User: The target is the S1 motif domain of polyribonucleotide nucleotidyltransferase from Elusimicrobium minutum: NKIYKGKVVSIQPFGAFVELIPGKDGLLHISEIDKKRINKVEDVLKMGDIVEVKVVEIDNNGKVRLSRK

The starting antibody Fv, with heavy (HC) and light (LC) chains each numbered sequentially, is: VH: QVQLVQSGAEVKKPGSSVKVSCKASGYTFIYYAIEWVRQAPGQGLEWMGIIYPANDYTDYNQRFKGRVTITADESTSTAYMELSSLRSEDTAVYYCARGDGFREPGLDLWGQGTLVTVSS VL: DIVMTQTPLSLSVTPGQPASISCRSSQSLVNSRGHQYLHWYLQKPGQSPQLLIYEASLRFSGVPDRFSGSGSGTDFTLKISRVEAEDVGVYYCMQSVQPPHTFGQGTKLEIK

Backbone model:
């Protein structure tokens, strides 16, 4: 349950990619941004934002899933 | 137990509509996209569109000229594809597939397919 | 639309011999972050397609290591080092870099 500061480096319809260290990012899925339903990622996040996230899962392929809830 | 189960085969007349369901189980439905792909008899694969159930964002292949509507119901973990103004050329097997919204939609889980036959 | 061109469209292979399938795209499939949005599928007779290779070169879970993918940009290759009877079917490449997602025409692999 470590909290990381990361930088938003990509905005997609399904979420934002957040860079945790140079060259390593994770997906902050739209369902994990807020307890309330979010209609568009860009309504709450912008390119370059610094966000506090936790790592929820790292899958077998090294994909990192993040949460801000 | 991770699966996509589609509704059964349908026979339709030209000019009518069909709505195919795709029920997901064994995984968290809103974390993934659902994409729809069809295959006419003896032909290749044709992408129809995508939905992200978490926010109902959709994108469609413009070759269908607004005849396709894709929806999702989070409460039942089910996606739907409706194709209207059916023509004989729409006879095909329709697949739903799970896309990974992380970096690429690599379609790693496919439904069994639904044959839709359009004939007079 | 990004056009995906597969060659050959049909391939007949003696069991135990290698096979190679080419996929060429009309535009680069590399996104701004360096990931290659190219995937390979196998559709065995009477079955739904199944994922073999994603991001050009990564084997999906459970796929035998005789399957390998390579290439970058616009030119991609799927190789089977030793073809087995269970490899029969139609192979498709697909791009997902931008909608509409598009497939190659398919390559039918048969055992000679």
């Amino acid at each position: 349950n470590k909290i990381y500061k990361g930088k938003v480096v990509s905005i997609q319809p399904f979420g934002a990619f957040v860079e945790l260290i140079p060259g390593k990012d994770g997906l902050l899925h739209i369902s994990e941004i807020d307890k309330k339903r979010i209609n568009k990622v860009e309504d709450v996040l912008k390119m370059g934002d610094i966000v506090e996230v936790k790592v929820v899962e790292i899958d077998n392929n090294g994909k990192v899933r993040l949460s801000r809830k | 137990q991770v699966q996509l189960v589609q509704s059964g085969a349908e026979v339709k007349k030209p000019g009518s509509s069909v709505k195919v369901s795709c029920k997901a189980s064994g995984y968290t439905f809103i974390y993934y996209a659902i994409e729809w792909v069809r295959q006419a008899p003896g032909q290749g694969l044709e992408w129809m569109g995508i939905i992200y159930p978490a926010n109902d964002y959709t994108d469609y292949n413009q070759r269908f000229k607004g005849r396709v509507t894709i929806t999702a119901d989070e409460s039942t973990s089910t996606a739907y594809m409706e194709l209207s103004s059916l023509r004989s050329e729409d006879t095909a097997v329709y697949y739903c597939a799970r896309g990974d919204g992380f970096r690429e939609p690599g379609l790693d889980l496919w439904g069994q397919g639904t044959l839709v036959t359009v004939s007079s | 639309d990004i056009v995906m061109t597969q060659t050959p469209l049909s391939l007949s292979v003696t069991p135990g011999q290698p096979a190679s399938i080419s996929c060429r795209s009309s535009q680069s499939l590399v996104n701004s972050r360096g990931h290659q949005y190219l995937h390979w599928y196998l559709q065995k007779p009477g079955q739904s397609p199944q994922l073999l290779i994603y991001e050009a070169s990564l084997r999906f879970s459970g796929v035998p290591d005789r399957f390998s993918g390579s290439g970058s940009g616009t030119d991609f290759t799927l190789k089977i080092s030793r073809v087995e009877a269970e490899d029969v079917g139609v192979y498709y490449c697909m791009q997902s870099v931008q909608p509409p997602h598009t497939f190659g025409q398919g390559t039918k692999l048969e055992i000679k």

Reply: Every structure and binding outcome here is predicted by computation rather than measured.

User: What does HC Tyr32→Arg do in the first round?

Reply: It ranks about the same, so the starting design remains the parent. In CDR-H1, the tyrosine only grazes target Arg65, and arginine finds no lasting partner. HC Tyr31 loses a hydrogen bond while HC Asp100 and Phe102 gain contacts, which may balance out.

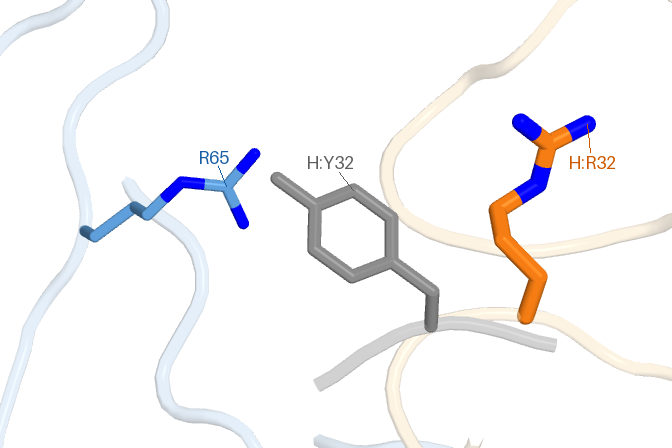
HC Tyr32→Arg beside target Arg65, with the old side chain gray, the new one orange and the target blue. Throughout, dashed lines are the polar contacts of just the one model drawn; a bond that most other predictions lack is treated as absent in the text.

User: And HC Leu107→Ile, in CDR-H3?

Reply: This replacement ranks higher and gives a new parent. Neither isomer steadily touches the target, but HC Phe102 trades packing against target Lys63 for His29. The effect may be indirect, with the beta-branched isoleucine adjusting the loop.

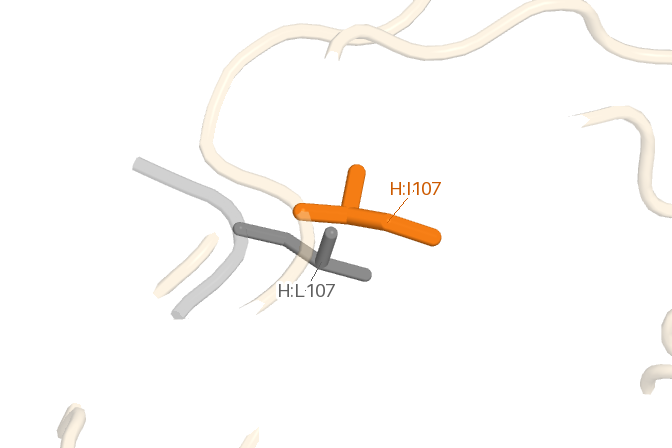
HC Leu107→Ile, with no target residue close enough to draw.

User: What about HC Pro53→Gly, in CDR-H2?

Reply: It ranks lower and is dropped. Proline only brushes target Arg37, and the variant cannot be placed reliably, so its contacts are unknown. Glycine may loosen a loop that proline holds in shape.

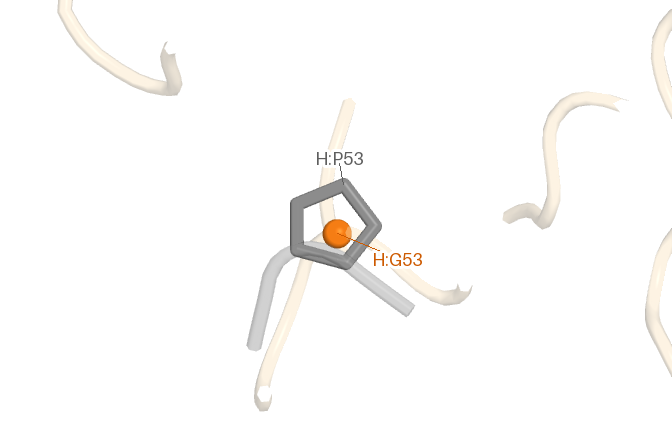
HC Pro53→Gly, with no target residue within drawing range.

User: How does HC Glu104→Pro fare?

Reply: It comes out behind in the prediction. This CDR-H3 glutamate lightly touches target Phe14 in the parent. Proline removes a charge and restricts the backbone, but the modelled complex is too uncertain to show whether either matters.

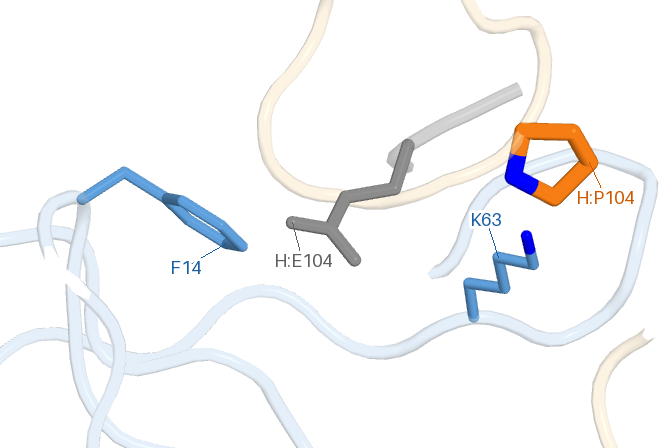
HC Glu104→Pro laid onto the parent's pose, with target Phe14 and Lys63.

User: What happens with LC Glu55→Tyr, in CDR-L2?

Reply: Predicted affinity decreases, so glutamate stays. It forms a salt bridge with target Lys63, which neutral tyrosine cannot reproduce. That is a plausible cause, though the variant's placement is doubtful.

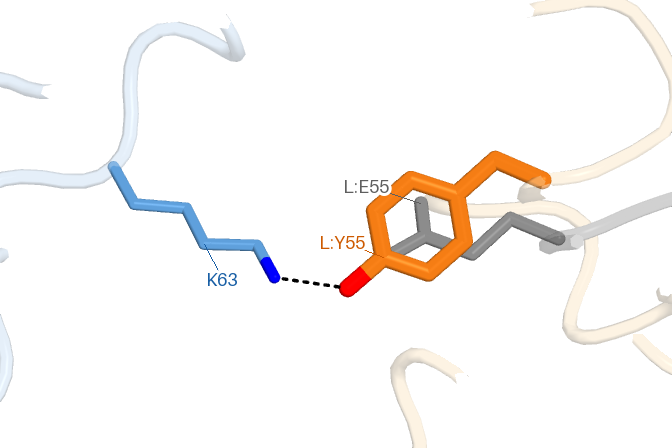
LC Glu55→Tyr beside target Lys63.

User: And HC Gly101→Glu, in CDR-H3?

Reply: This is predicted to boost binding greatly, and it joins HC Ile107 in the parent. Glycine scarcely reaches target Phe14 and Leu27, whereas glutamate rests against Phe14. Next door, HC Phe102 leaves target His29 and gains packing against Glu57, Asp59 and Lys63. The added side chain may both cover the target's aromatic ring and help seat its neighbor.

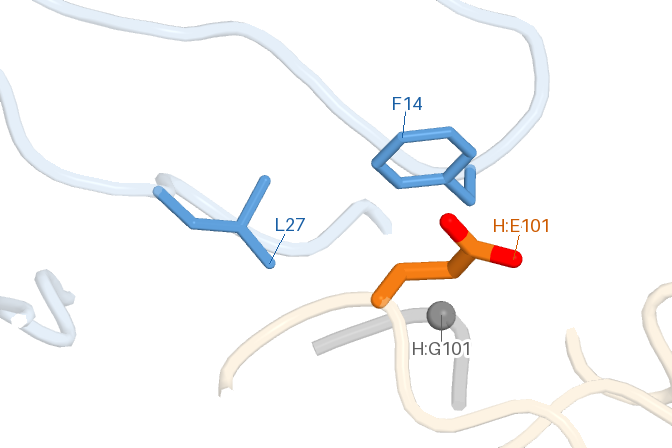
HC Gly101→Glu with target Phe14 and Leu27.

User: What comes of HC Tyr31→Asp?

Reply: It ranks worse than the new parent. This CDR-H1 position exchanges a hydrogen bond to target Glu32 for a salt bridge with Arg65. Meanwhile, HC Phe102 picks up target Phe17 but loses Glu57, Asp59 and Arg65. The new charge pair apparently does not repay those losses.

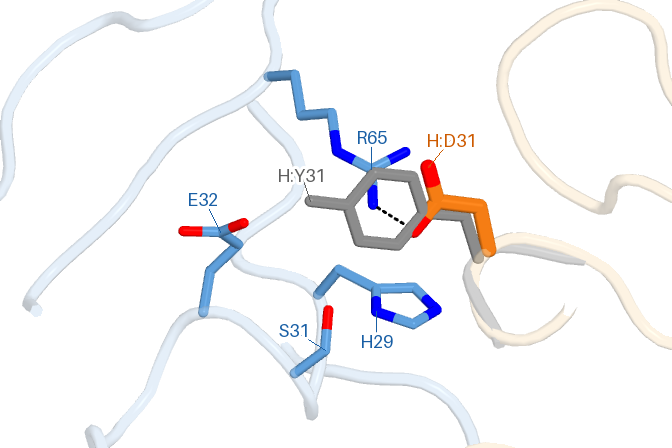
HC Tyr31→Asp among target His29, Ser31, Glu32 and Arg65.

User: How about HC Tyr52→Asn, in CDR-H2?

Reply: Predicted affinity decreases sharply. Tyrosine lies against target Pro13 and Phe14, which the smaller, polar asparagine hardly reaches. HC Asn55 also loses its hydrogen bond to the target's Pro13 backbone, and HC Phe102 sheds some packing, although HC Tyr31 gains some. This nonpolar target loop seems to favor a broad ring, and tyrosine stays.

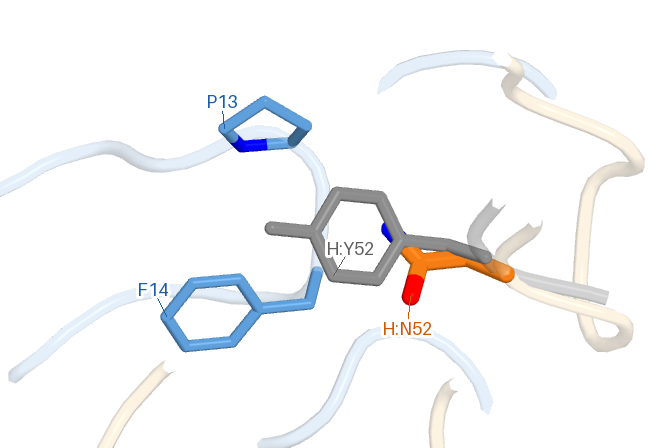
HC Tyr52→Asn beside target Pro13 and Phe14.

User: What does HC Ile30→Asp do in CDR-H1?

Reply: It is predicted to diminish binding. Isoleucine only skims target His29 and Ser31. Aspartate makes a backbone hydrogen bond to His29, but HC Asn55 loses its backbone bond to target Arg37, and HC Phe102 loses target Asp59. The cost may therefore arise elsewhere in the interface.

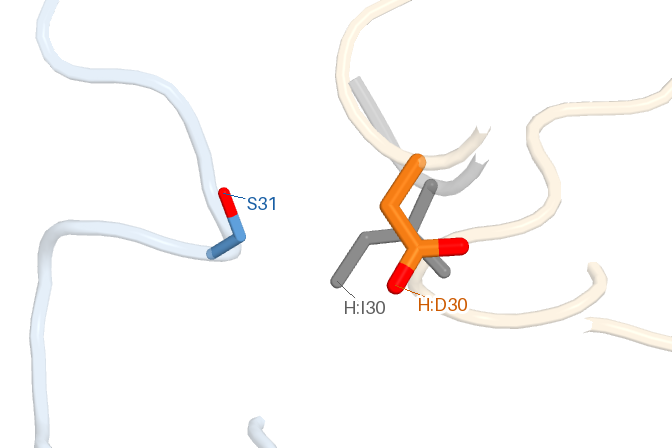
HC Ile30→Asp near target Ser31.

User: And LC Arg33→Phe, in CDR-L1?

Reply: That ranks far lower. Arginine leans on target Phe17 and forms a salt bridge with Asp25. Phenylalanine contacts target Val9, Ser10 and Phe17, but the wider packing appears to be a poor substitute for the charge pair.

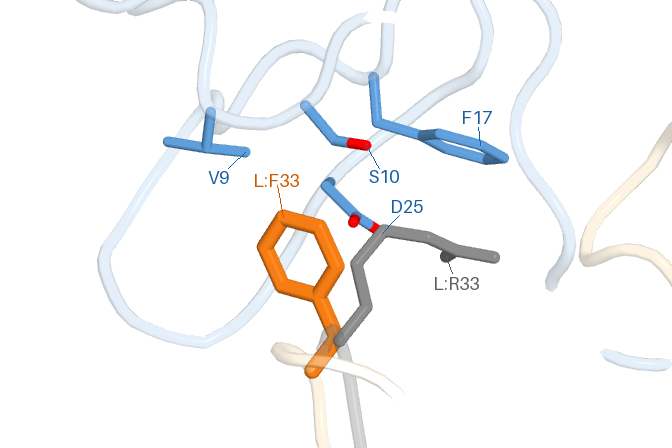
LC Arg33→Phe with target Val9, Ser10, Phe17 and Asp25.

User: How does the round with HC Ile30→Ser go?

Reply: The variant comes out far behind in the prediction. Like aspartate, serine replaces isoleucine's glancing contacts with a backbone hydrogen bond to target His29, and HC Asn55 again loses its bond to target Arg37. Target Glu57 also loses both its packing with HC Phe102 and its salt bridge with HC Arg103. Isoleucine's bulk may help position the surrounding loops.

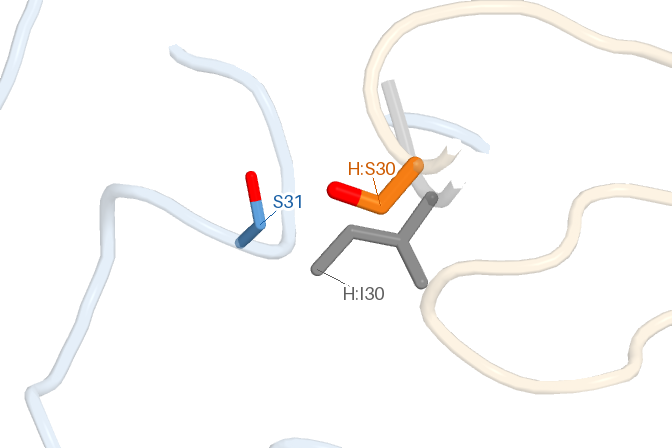
HC Ile30→Ser near target Ser31.

User: What about HC Phe102→Glu?

Reply: It ranks much worse. The CDR-H3 phenylalanine nestles against target Leu27, Glu57, Asp59, Lys63, Val64 and Arg65. Glutamate manages only packing with Leu27 and a backbone hydrogen bond to Lys63. Even charged residues offer carbon surfaces for a ring to cover, so lost packing probably hurts, perhaps along with repulsion from target Glu57 and Asp59.

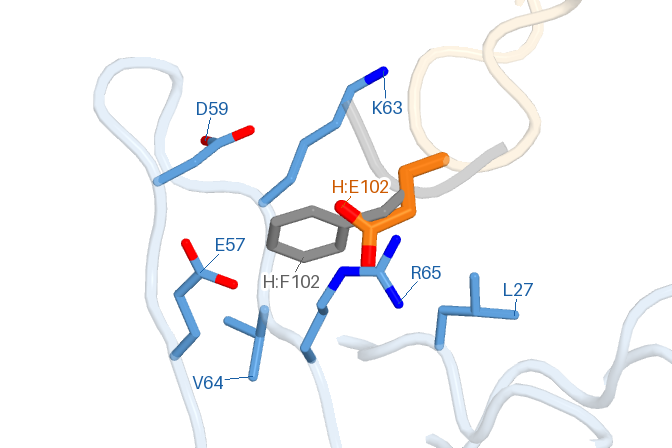
HC Phe102→Glu among target Leu27, Glu57, Asp59, Lys63, Val64 and Arg65.

User: And HC Ile30→Lys?

Reply: Predicted affinity decreases, and isoleucine stays. Lysine settles against target Ser31, which isoleucine only brushes, and HC Tyr31 gains packing with target His29. However, HC Asn55, Phe102 and Arg103 lose their links to target Arg37, Asp59 and Glu57, respectively. With acidic, small polar and basic replacements all behind, a nonpolar side chain seems to play a supporting role here.

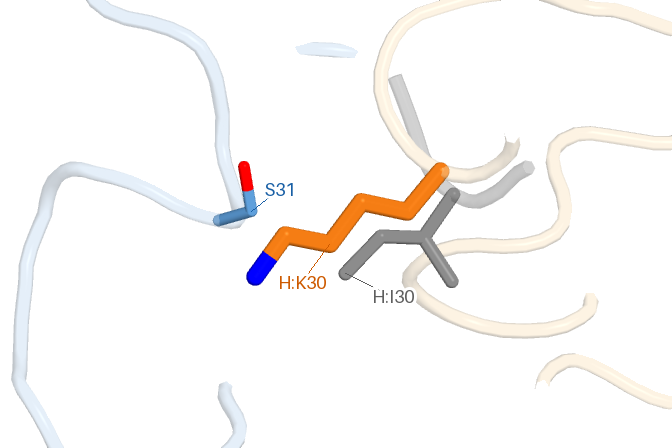
HC Ile30→Lys near target Ser31.

User: What does HC Glu101→His do?

Reply: It ranks lower, leaving the parent unchanged. Both side chains rest against target Phe14, so the contacts do not explain the difference. Glutamate's charge or flexibility may matter beyond simply reaching that ring.

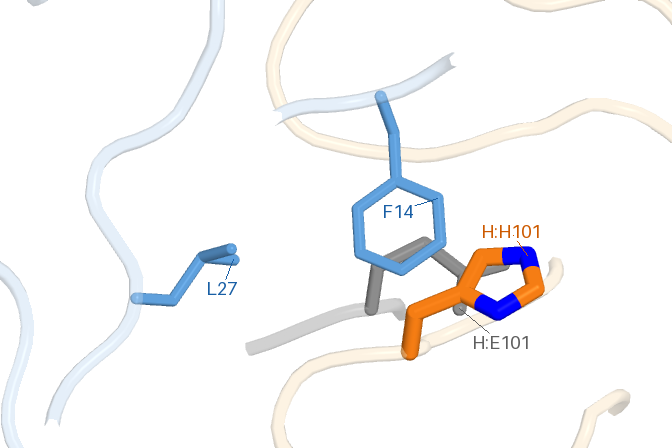
HC Glu101→His with target Phe14 and Leu27.

User: How does LC Arg33→Tyr fare?

Reply: It is predicted to diminish binding greatly. No trustworthy pose emerges to compare with arginine's contacts at target Phe17 and Asp25. Still, tyrosine, like phenylalanine, lacks the positive charge that Asp25 appears to favor.

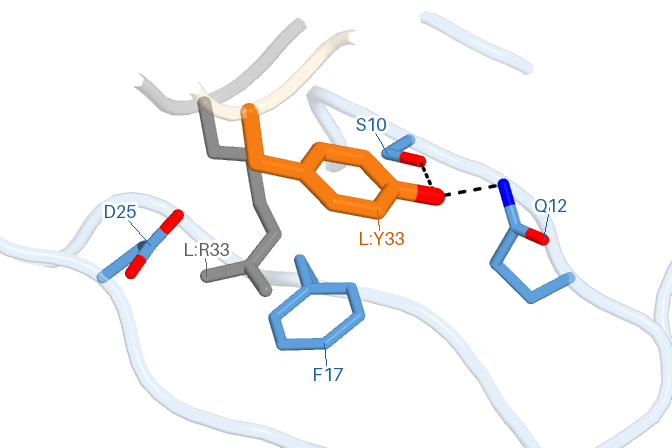
LC Arg33→Tyr with target Ser10, Gln12, Phe17 and Asp25.

User: And HC Pro105→Met, in CDR-H3?

Reply: It comes out far ahead in the prediction and becomes the parent. Neither residue keeps a steady contact with the target, so direct contacts do not account for the gain. Removing proline's backbone constraint might let the loop settle more favorably.

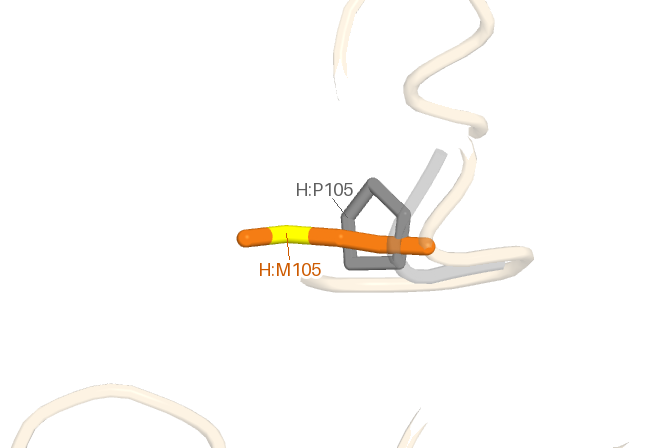
HC Pro105→Met, with no target residue near enough to show.

User: Which design ranks best overall?

Reply: The one carrying HC Leu107→Ile, Gly101→Glu and Pro105→Met, all in CDR-H3, ranks far better than the start and has a confidently predicted interface: VH: QVQLVQSGAEVKKPGSSVKVSCKASGYTFIYYAIEWVRQAPGQGLEWMGIIYPANDYTDYNQRFKGRVTITADESTSTAYMELSSLRSEDTAVYYCARGDEFREMGIDLWGQGTLVTVSS VL: DIVMTQTPLSLSVTPGQPASISCRSSQSLVNSRGHQYLHWYLQKPGQSPQLLIYEASLRFSGVPDRFSGSGSGTDFTLKISRVEAEDVGVYYCMQSVQPPHTFGQGTKLEIK

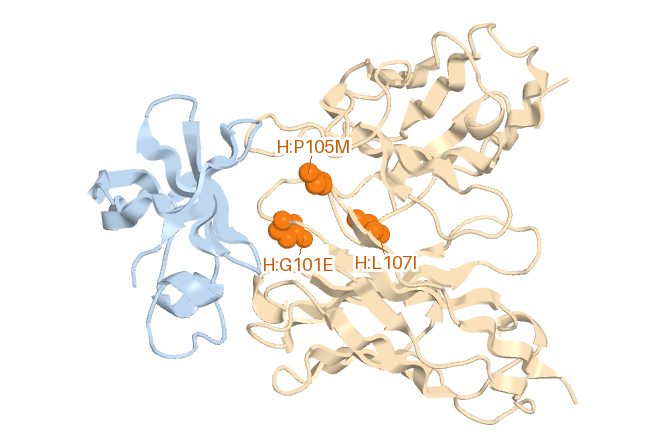
The whole final complex, with the target pale blue, the binder pale orange and the side chains that differ from the start as orange spheres.

User: What does this target want from a binder?

Reply: The predictions favor aromatic side chains at HC Tyr52, against target Pro13 and Phe14, and at HC Phe102, against target Glu57, Asp59 and Lys63 through Arg65. At HC position 101, beside target Phe14, glutamate ranks above glycine and histidine.

They also favor matched charges, with LC Arg33 facing target Asp25 and LC Glu55 facing target Lys63. In the final model, HC Glu104 pairs with Lys63 too, and HC Tyr31 hydrogen-bonds to target Glu32. Other modelled links are untested by replacement, including HC Asp56 to target Arg37, HC Arg103 to target Glu57, and the hydrogen bonds from HC Asn55 to the target's loops.

Behind these contacts, the predictions prefer isoleucine at HC positions 30 and 107, proline at 53 and methionine at 105, possibly for loop shape. They argue against trading the contacting rings for smaller polar groups, replacing salt-bridging residues with aromatics or proline, and putting a polar or charged side chain at HC position 30.